# A nanobody against a leucine-bearing strand of a lipoprotein

A leucine projects from a strand of the target, a lipoprotein or possibly one domain of it, and the starting nanobody rested both CDR2 and CDR3 against it. Nearby lie a lysine, a tyrosine and a short stretch of helix.

Target sequence: MKTRLLSTAIAAATLLALPATAACYADYKAKQDNPLKLHYGVIELPDVACGSAQDAAPEVSRRIAADGWTLLNVLGVFDDAGLDERKASAGPYFLRY

Starting nanobody: EVQLVESGGGLVQAGGSLRLFCAASGFTVSRYQTSWLRQAPGKRREWVALILPDGDTFYADSVKDRFTISRDNAKNTVSLQMNSLKPEDTAIYFCARGGKLNIDPGADAYKYWGQGTQVTVSS

Predicted complex (target, then binder):
């Protein structure tokens, strides 16, 4: 009886060890008109949008459009290692959308 | 040392034109966002125009279609052609350098500024 409880604990740890795939992010430029506003932002992407800046653009455009932003372009895609260097530049638009 | 030096300001009649120049040293203008801002007496400093490293340009609504920002990489300068000038364009005009990634046009976004050049538009 006592050995079966240890087996279930190992199985629970295995489920917690199914991590999300490596995180993917894009940085981008966006605008609003009337009046003109511009921002540089960083956004987390699903894996399907992660192949290139071109693959990311429809996803980024859709998500920022809810706040009235028009995508100018995606600058690139990157993993967690790219976040720290971009955080200050993105400011309020760091992982906002 | 990063320096920006404005020139080309002066007195002009309404409807006239001026061209401002921003001479940059200590960095390559094509690598950074560069902006023109202005400050009229008793008013806050406001953004006028900017040029991004990729060459994209943007303008405040109040100057759109009258002002043109451009960059001369060989001379390491940014300029502002100002046409159809109005008395409300009277201000000190500043050149400022943004970042490689920072495109925020707000006055609080800039660390490096020129000394300014006065533009006075008489009616």
């Amino acid at each position: 009886m006592k050995t079966r409880l240890l087996s279930t604990a190992i199985a629970a740890a295995t489920l917690l060890a199914l991590p999300a795939t490596a995180a993917c992010y894009a940085d981008y430029k966006a605008k609003q008109d009337n009046p003109l506003k511009l921002h540089y932002g960083v956004i987390e992407l699903p894996d399907v949008a992660c192949g290139s800046a071109q693959d990311a653009a429809p996803e980024v455009s859709r998500r920022i459009a809810a706040d009235g932003w028009t995508l100018l372009n995606v600058l690139g895609v990157f993993d967690d290692a790219g976040l720290d260097e971009r955080k200050a530049s993105a400011g309020p638009y760091f992982l906002r959308y | 040392e990063v320096q920006l030096v404005e020139s080309g300001g002066g007195l002009v009649q309404a409807g006239g034109s001026l061209r401002l120049f921003c001479a940059a040293s200590g960095f390559t203008v094509s690598r950074y966002q560069t902006s023109w801002l202005r400050q009229a007496p008793g008013k806050r400093r406001e953004w006028v125009a900017l040029i991004l490293p990729d060459g994209d340009t943007f303008y405040a609504d109040s100057v759109k279609d009258r002002f043109t920002i451009s960059r001369d990489n060989a001379k390491n300068t940014v300029s502002l052609q100002m046409n159809s000038l109005k008395p409300e364009d009277t201000a000190i005009y500043f050149c400022a350098r943004g970042g490689k990634l920072n495109i925020d046009p707000g006055a609080d976004a800039y660390k490096y500024w020129g000394q300014g050049t006065q533009v006075t538009v008489s009616s």

All structures were modelled, and all effects on binding were predicted from them rather than measured. Numbering runs sequentially along each chain and follows no antibody scheme. Every edit was made to the binder, on the best design so far, called the template.

## CDR3 and the strand around target L38

The first trial was I103F, at a CDR3 isoleucine that lay against target K29, L38, H39 and Y40. On this prediction, the edit would make binding stronger, and it entered the template. In a shifted pose, F103 met target L36 and L38 and made a main-chain hydrogen bond with L38, while binder N102 bonded to the backbone of target Y40. The ring probably helped seat the loop along the strand.

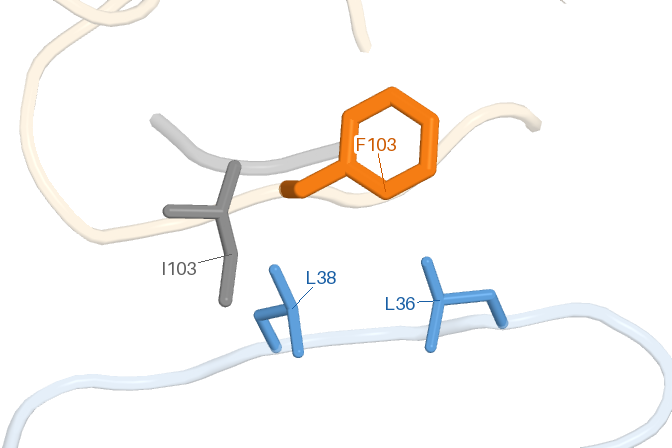
I103F beside target L36 and L38, with the old binder laid onto the new pose, the old side chain gray, the new one orange and target residues blue. Each close-up shows one of several predicted models, with close polar atoms joined by dashes; only those that persist from model to model count as bonds in the text.

D104S removed an aspartate that leaned on target K37. Carrying it, the binder formed a weaker predicted interaction than the template, which was kept. S104 only grazed target L38, the pose moved, and binder N102 lost its hold on target H39 and Y40. In this version of the loop, the aspartate may have steadied its neighbours.

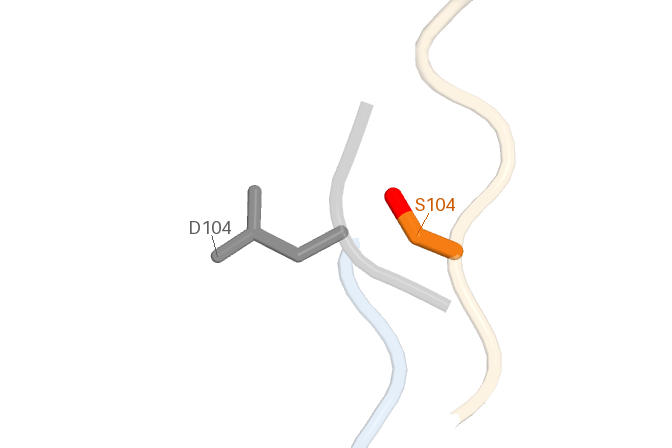
D104S, with the old binder superposed on the new pose.

L50I, F58R and L101D came together. In CDR2, L50 touched target L38 and F58 covered target L36, L38 and L72, while L101 in CDR3 met target Y40. The variant would presumably bind far more weakly than the template, and was dropped. It could not be placed reliably, so its contacts are unknown. Putting charges against nonpolar surfaces is a plausible cause, though no single edit can be blamed.

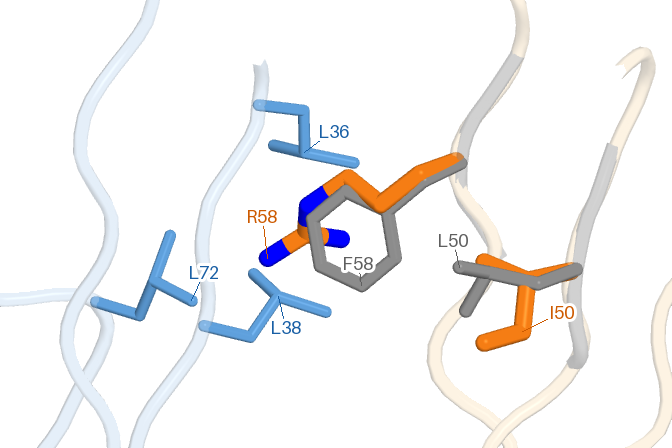
F58R and L50I laid onto the earlier pose, near target L36, L38 and L72.

Next were G99N, L101Y and N102S. G99 had no stable partner, L101 touched target Y40, and N102 contacted target H39 and the Y40 backbone. Introducing them gave tighter predicted binding, and all were retained. Y101 reached target K29, Y40 and L75, whereas N99 stayed free and S102 made only glancing contacts. The broader tyrosine side chain may explain the gain, but it was not tested alone.

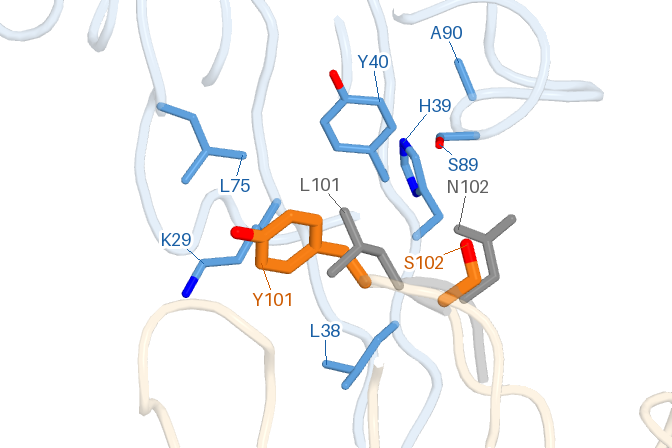
L101Y and N102S among target K29, L38, H39, Y40, L75 and S89.

Y101L, S102N and F103I restored the starting residues, replacing that tyrosine, the loosely engaged serine and the ring on target L36 and L38. With these in place, the target was predicted to be engaged far worse, so the template stood. The pose shifted, leaving L101 on target S89, N102 in faint contact, and I103 brushing target L38 without the backbone bond. Losing both rings probably unseated the loop.

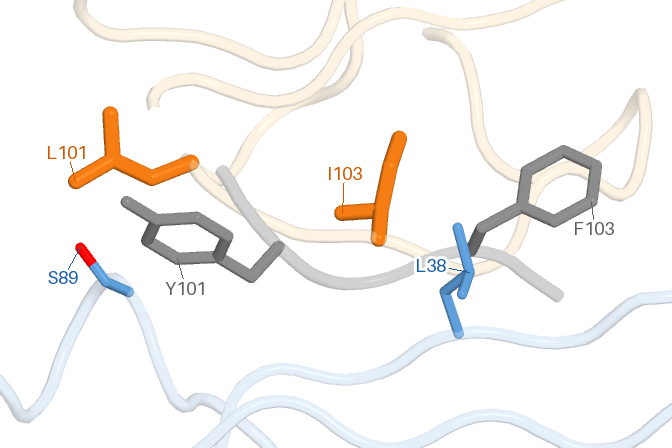
Y101L and F103I near target L38 and S89, with the old binder laid onto the new pose.

Y101L was then combined with D104N and D108E. Y101 spanned target K29, Y40 and L75, D104 touched target K37, and D108 had no lasting contact. The prediction was weaker binding, and the edits were discarded. N104 kept its contact and E108 gained none, but L101 held only target Y40, which makes the missing tyrosine the likeliest cause.

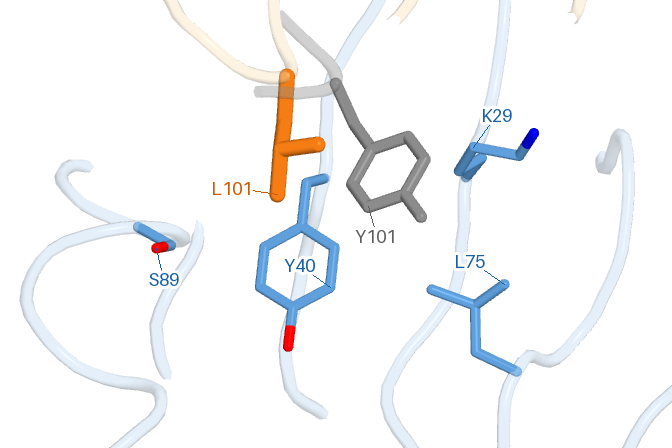
Y101L with target K29, Y40, L75 and S89.

## CDR2 and the neighbouring loops

P53T changed a CDR2 proline that had no regular contact with the target. The resulting interaction was computed to be far weaker than the template's, and the proline stayed. T53 was also out of contact, but the pose moved, costing binder D56 its salt bridge to target K29 and binder Y101 its packing there. New hydrogen bonds to the target helix apparently did not compensate. The effect was probably indirect and particular to this template's pose.

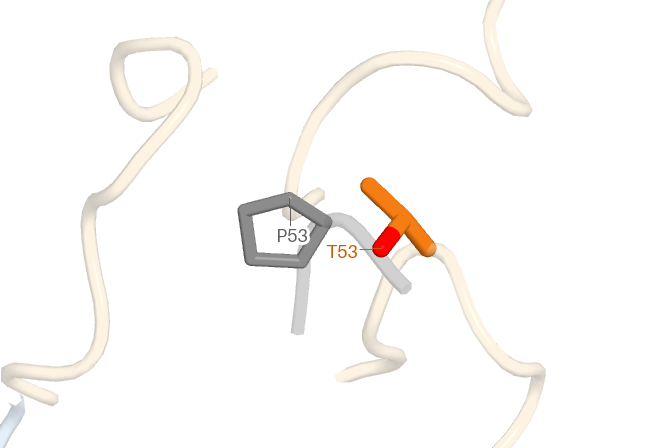
The P53T edit in the binder.

F58Y, D104S and P105T followed. F58 sat on target L36, L38 and L72, D104 on target K37, and P105 on target P35. This variant was expected to bind more strongly and became the template. Y58 kept the same leucines, S104 skimmed target L38, and T105 packed against target K37 and L38 while hydrogen-bonding to the L38 backbone.

The pose also shifted: binder N99 reached target A88 and S89, and binder K100 paired with target E85. Binder L50 and L52 left target L38, and the D56 salt bridge broke. Since D104S alone had been unfavorable, its companions may have supplied the gain, perhaps through the threonine's hydrogen bond.

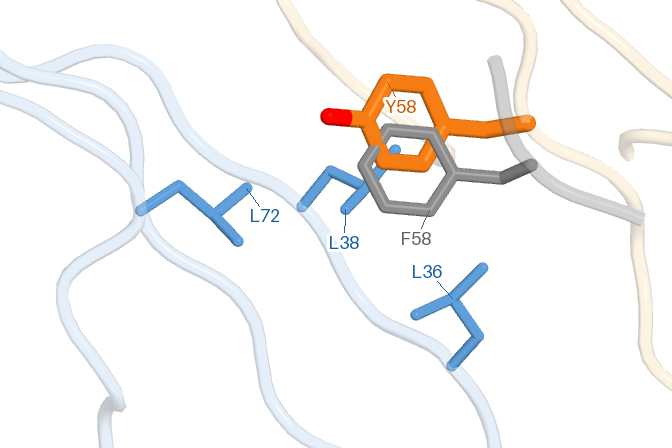
F58Y against target L36, L38 and L72.

K100Q neutralized the lysine paired with target E85. In the model, the target was engaged about as well as by the template, which kept K100. Q100 merely brushed target E85 and S89. The salt bridge seemed worth little, as is common where water competes for the charges.

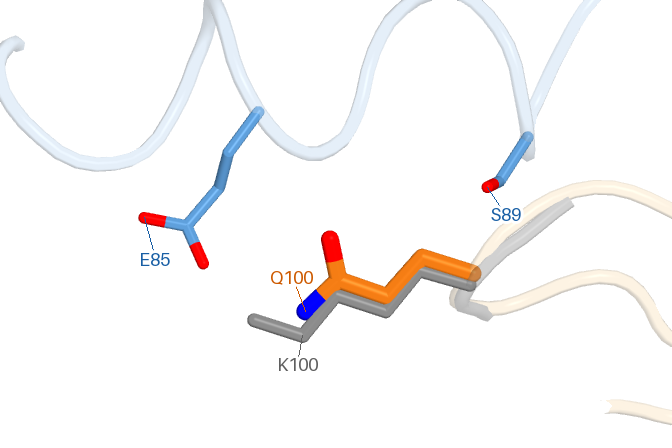
K100Q near target E85 and S89.

Q33N shortened a CDR1 side chain with no settled target contact. On this prediction, it would strengthen binding, and it was carried forward. N33 found no partner either, and the bridge from binder K100 to target E85 disappeared. The contacts do not explain the gain.

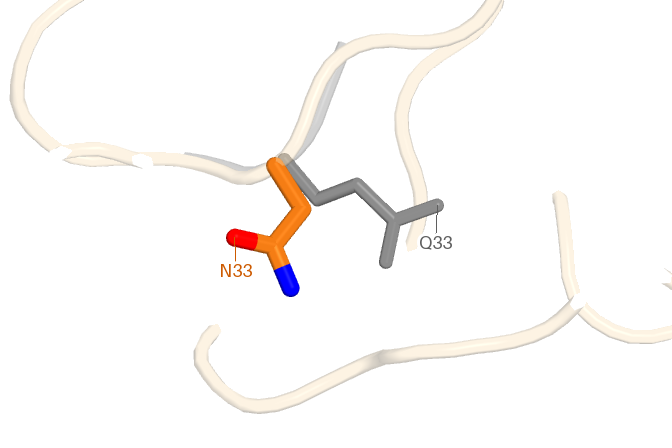
The Q33N edit in the binder.

P53T was tried again on this newer template, where the proline still lacked a target contact. The predicted interaction roughly matched the template's, and the edit was not adopted. T53 remained free, while binder K100 regained target E85. The proline's importance seems to have depended on the surrounding sequence and pose.

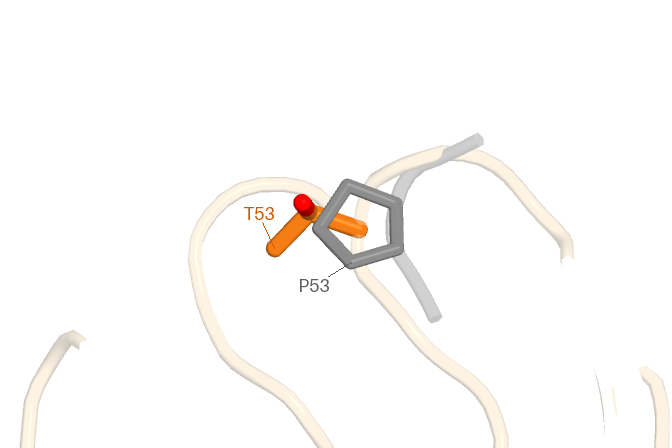
P53T in the newer template.

## Between the strand and the helix

F103H altered a ring that by now lay among target K29, L38, H39, Y40 and L72, with its main chain bonded to those of H39 and Y40. The variant would presumably bind far more weakly, and was set aside. H103 kept only the packing on target K29 and L38 and the backbone bond to H39. A smaller, more polar ring probably fills this largely nonpolar space poorly.

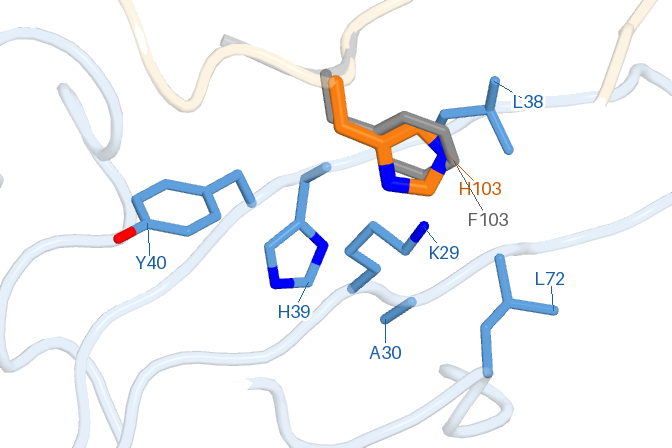
F103H among target K29, A30, L38, H39, Y40 and L72.

N99Q, K100S and S102H all faced the helix. N99 rested on target A88 and S89 and bonded to the A88 backbone, K100 grazed target E85 and S89, and S102 grazed S89. Introducing them gave much looser predicted binding, and none was kept. Q99 preserved the packing but lost the hydrogen bond, while S100 and H102 hardly reached target S89. Glutamine's extra methylene may have misplaced the amide, although the other edits could share the blame.

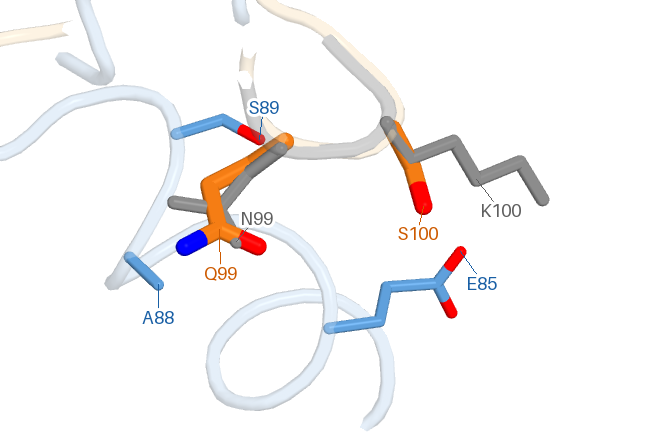
N99Q and K100S beside target E85, A88 and S89.

Y59R replaced a CDR2 tyrosine in marginal contact with target L36. With arginine in place, predicted engagement was about as good as before, and the template was unchanged. R59 touched that leucine just as lightly, suggesting a tolerant position at the rim.

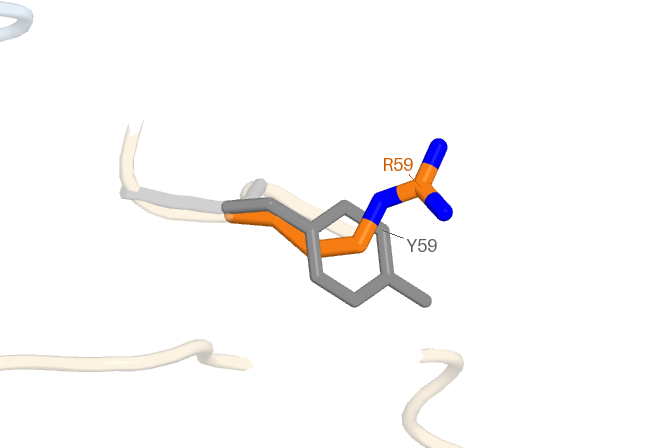
The Y59R edit in the binder.

N99V changed only the asparagine on target A88 and S89. It was predicted to weaken binding, so N99 remained. V99 touched target S89 but lost both the packing and the hydrogen bond at A88, though binder K100 recovered its salt bridge. Valine's side chain cannot hydrogen-bond, and together with the glutamine result this argues for a precisely placed amide.

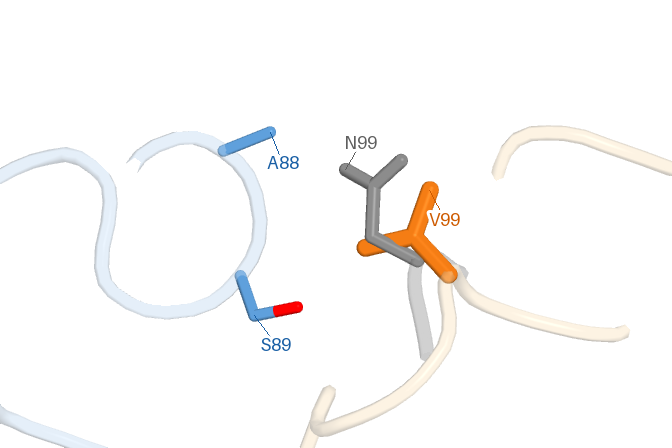
N99V with target A88 and S89.

## Around target K29 and along CDR3

L52A trimmed a CDR2 leucine that pressed on target K29. Carrying it, the binder formed a stronger predicted interaction and became the template. A52 scarcely touched the lysine, which now formed a salt bridge with binder D54, while binder Y58 let go of target L36. Removing bulk may have let the charged groups approach each other.

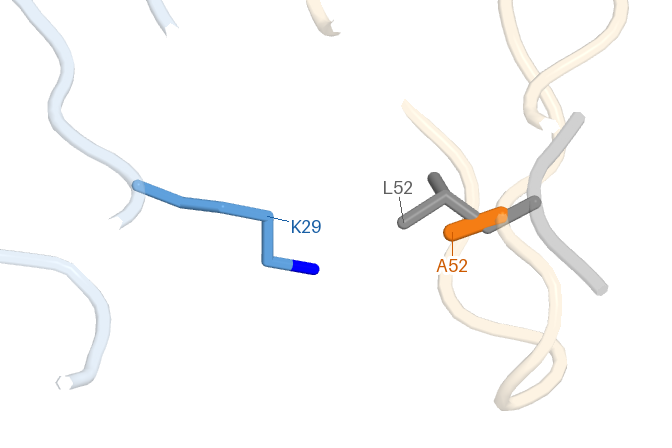
L52A next to target K29.

N99G, F103I and A109S replaced the amide bonded to target A88, the ring lying along target L38 to Y40, and an alanine without a partner. This variant was expected to bind far more weakly than the template and was rejected. G99 and S109 made no stable contact, and I103 kept target K29, L38 and H39 but lost Y40, L72 and its backbone bonds. Binder Y101 and T105 lost hydrogen bonds too, suggesting that the combined edits loosened much of CDR3.

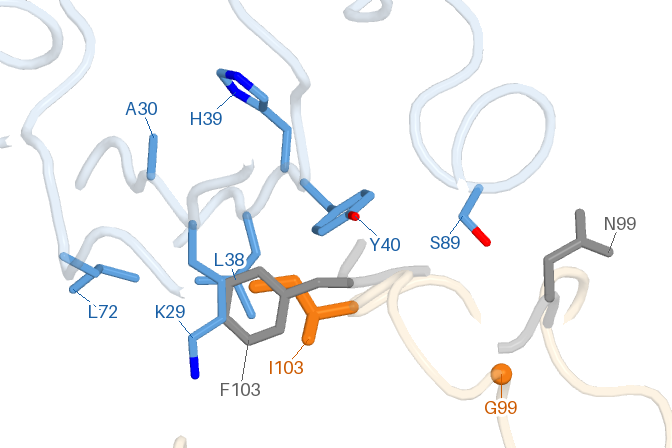
F103I and N99G with target K29, L38, H39, Y40, L72 and S89.

D108E lengthened a CDR3 acid that had no persistent target contact. Introducing it left predicted binding about level, and the template kept D108. E108 found no partner either, which probably explains why the extra length mattered so little.

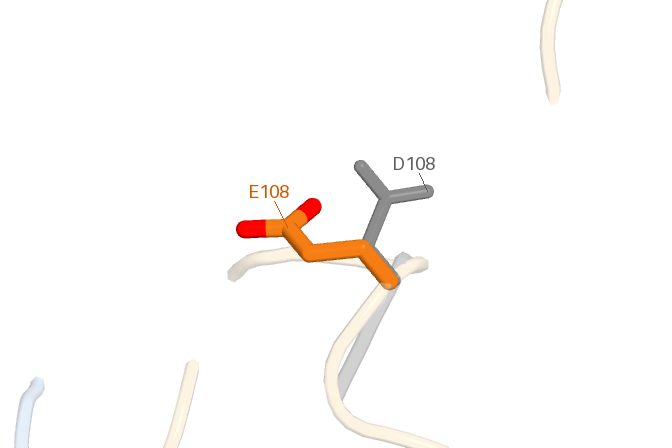
The D108E edit in the binder.

## The whole interface

The best design was the template established by L52A, which also carried Q33N, F58Y, G99N, L101Y, N102S, I103F, D104S and P105T. It was predicted to bind far better than the starting nanobody, and its interface was modelled with confidence.

Final nanobody: EVQLVESGGGLVQAGGSLRLFCAASGFTVSRYNTSWLRQAPGKRREWVALIAPDGDTYYADSVKDRFTISRDNAKNTVSLQMNSLKPEDTAIYFCARGNKYSFSTGADAYKYWGQGTQVTVSS

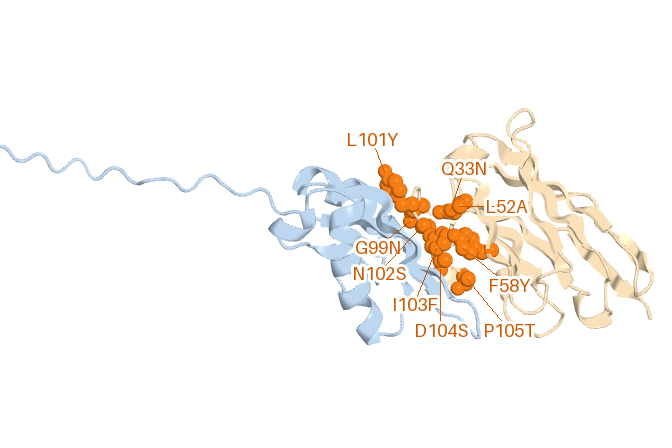
The final complex, with the target pale blue, the binder pale orange and side chains that differ from the start shown as orange spheres.

The predictions favor a CDR3 that follows the target strand while also holding the helix. At binder position 103 they prefer phenylalanine, packed among target K29, L38, H39, Y40 and L72, with its backbone paired to the strand. At 99 they prefer asparagine, which bonds to the backbone of target A88. Tyrosine at 101 links target Y40 to E85, R86 and S89, and threonine at 105 bonds to the backbone of target L38, though neither was tested alone.

Around this core, the favored binder has an aromatic residue at 58 over target L38 and L72, its unedited framework W47 on target L36, and a small residue at 52 that appears to let D54 reach target K29. Binder positions 59, 100 and 108 tolerated the single edits tried. The predictions argue against isoleucine or histidine at 103, against giving up the asparagine at 99 and, less certainly, against leucine at 101 or charges at 58 and 101.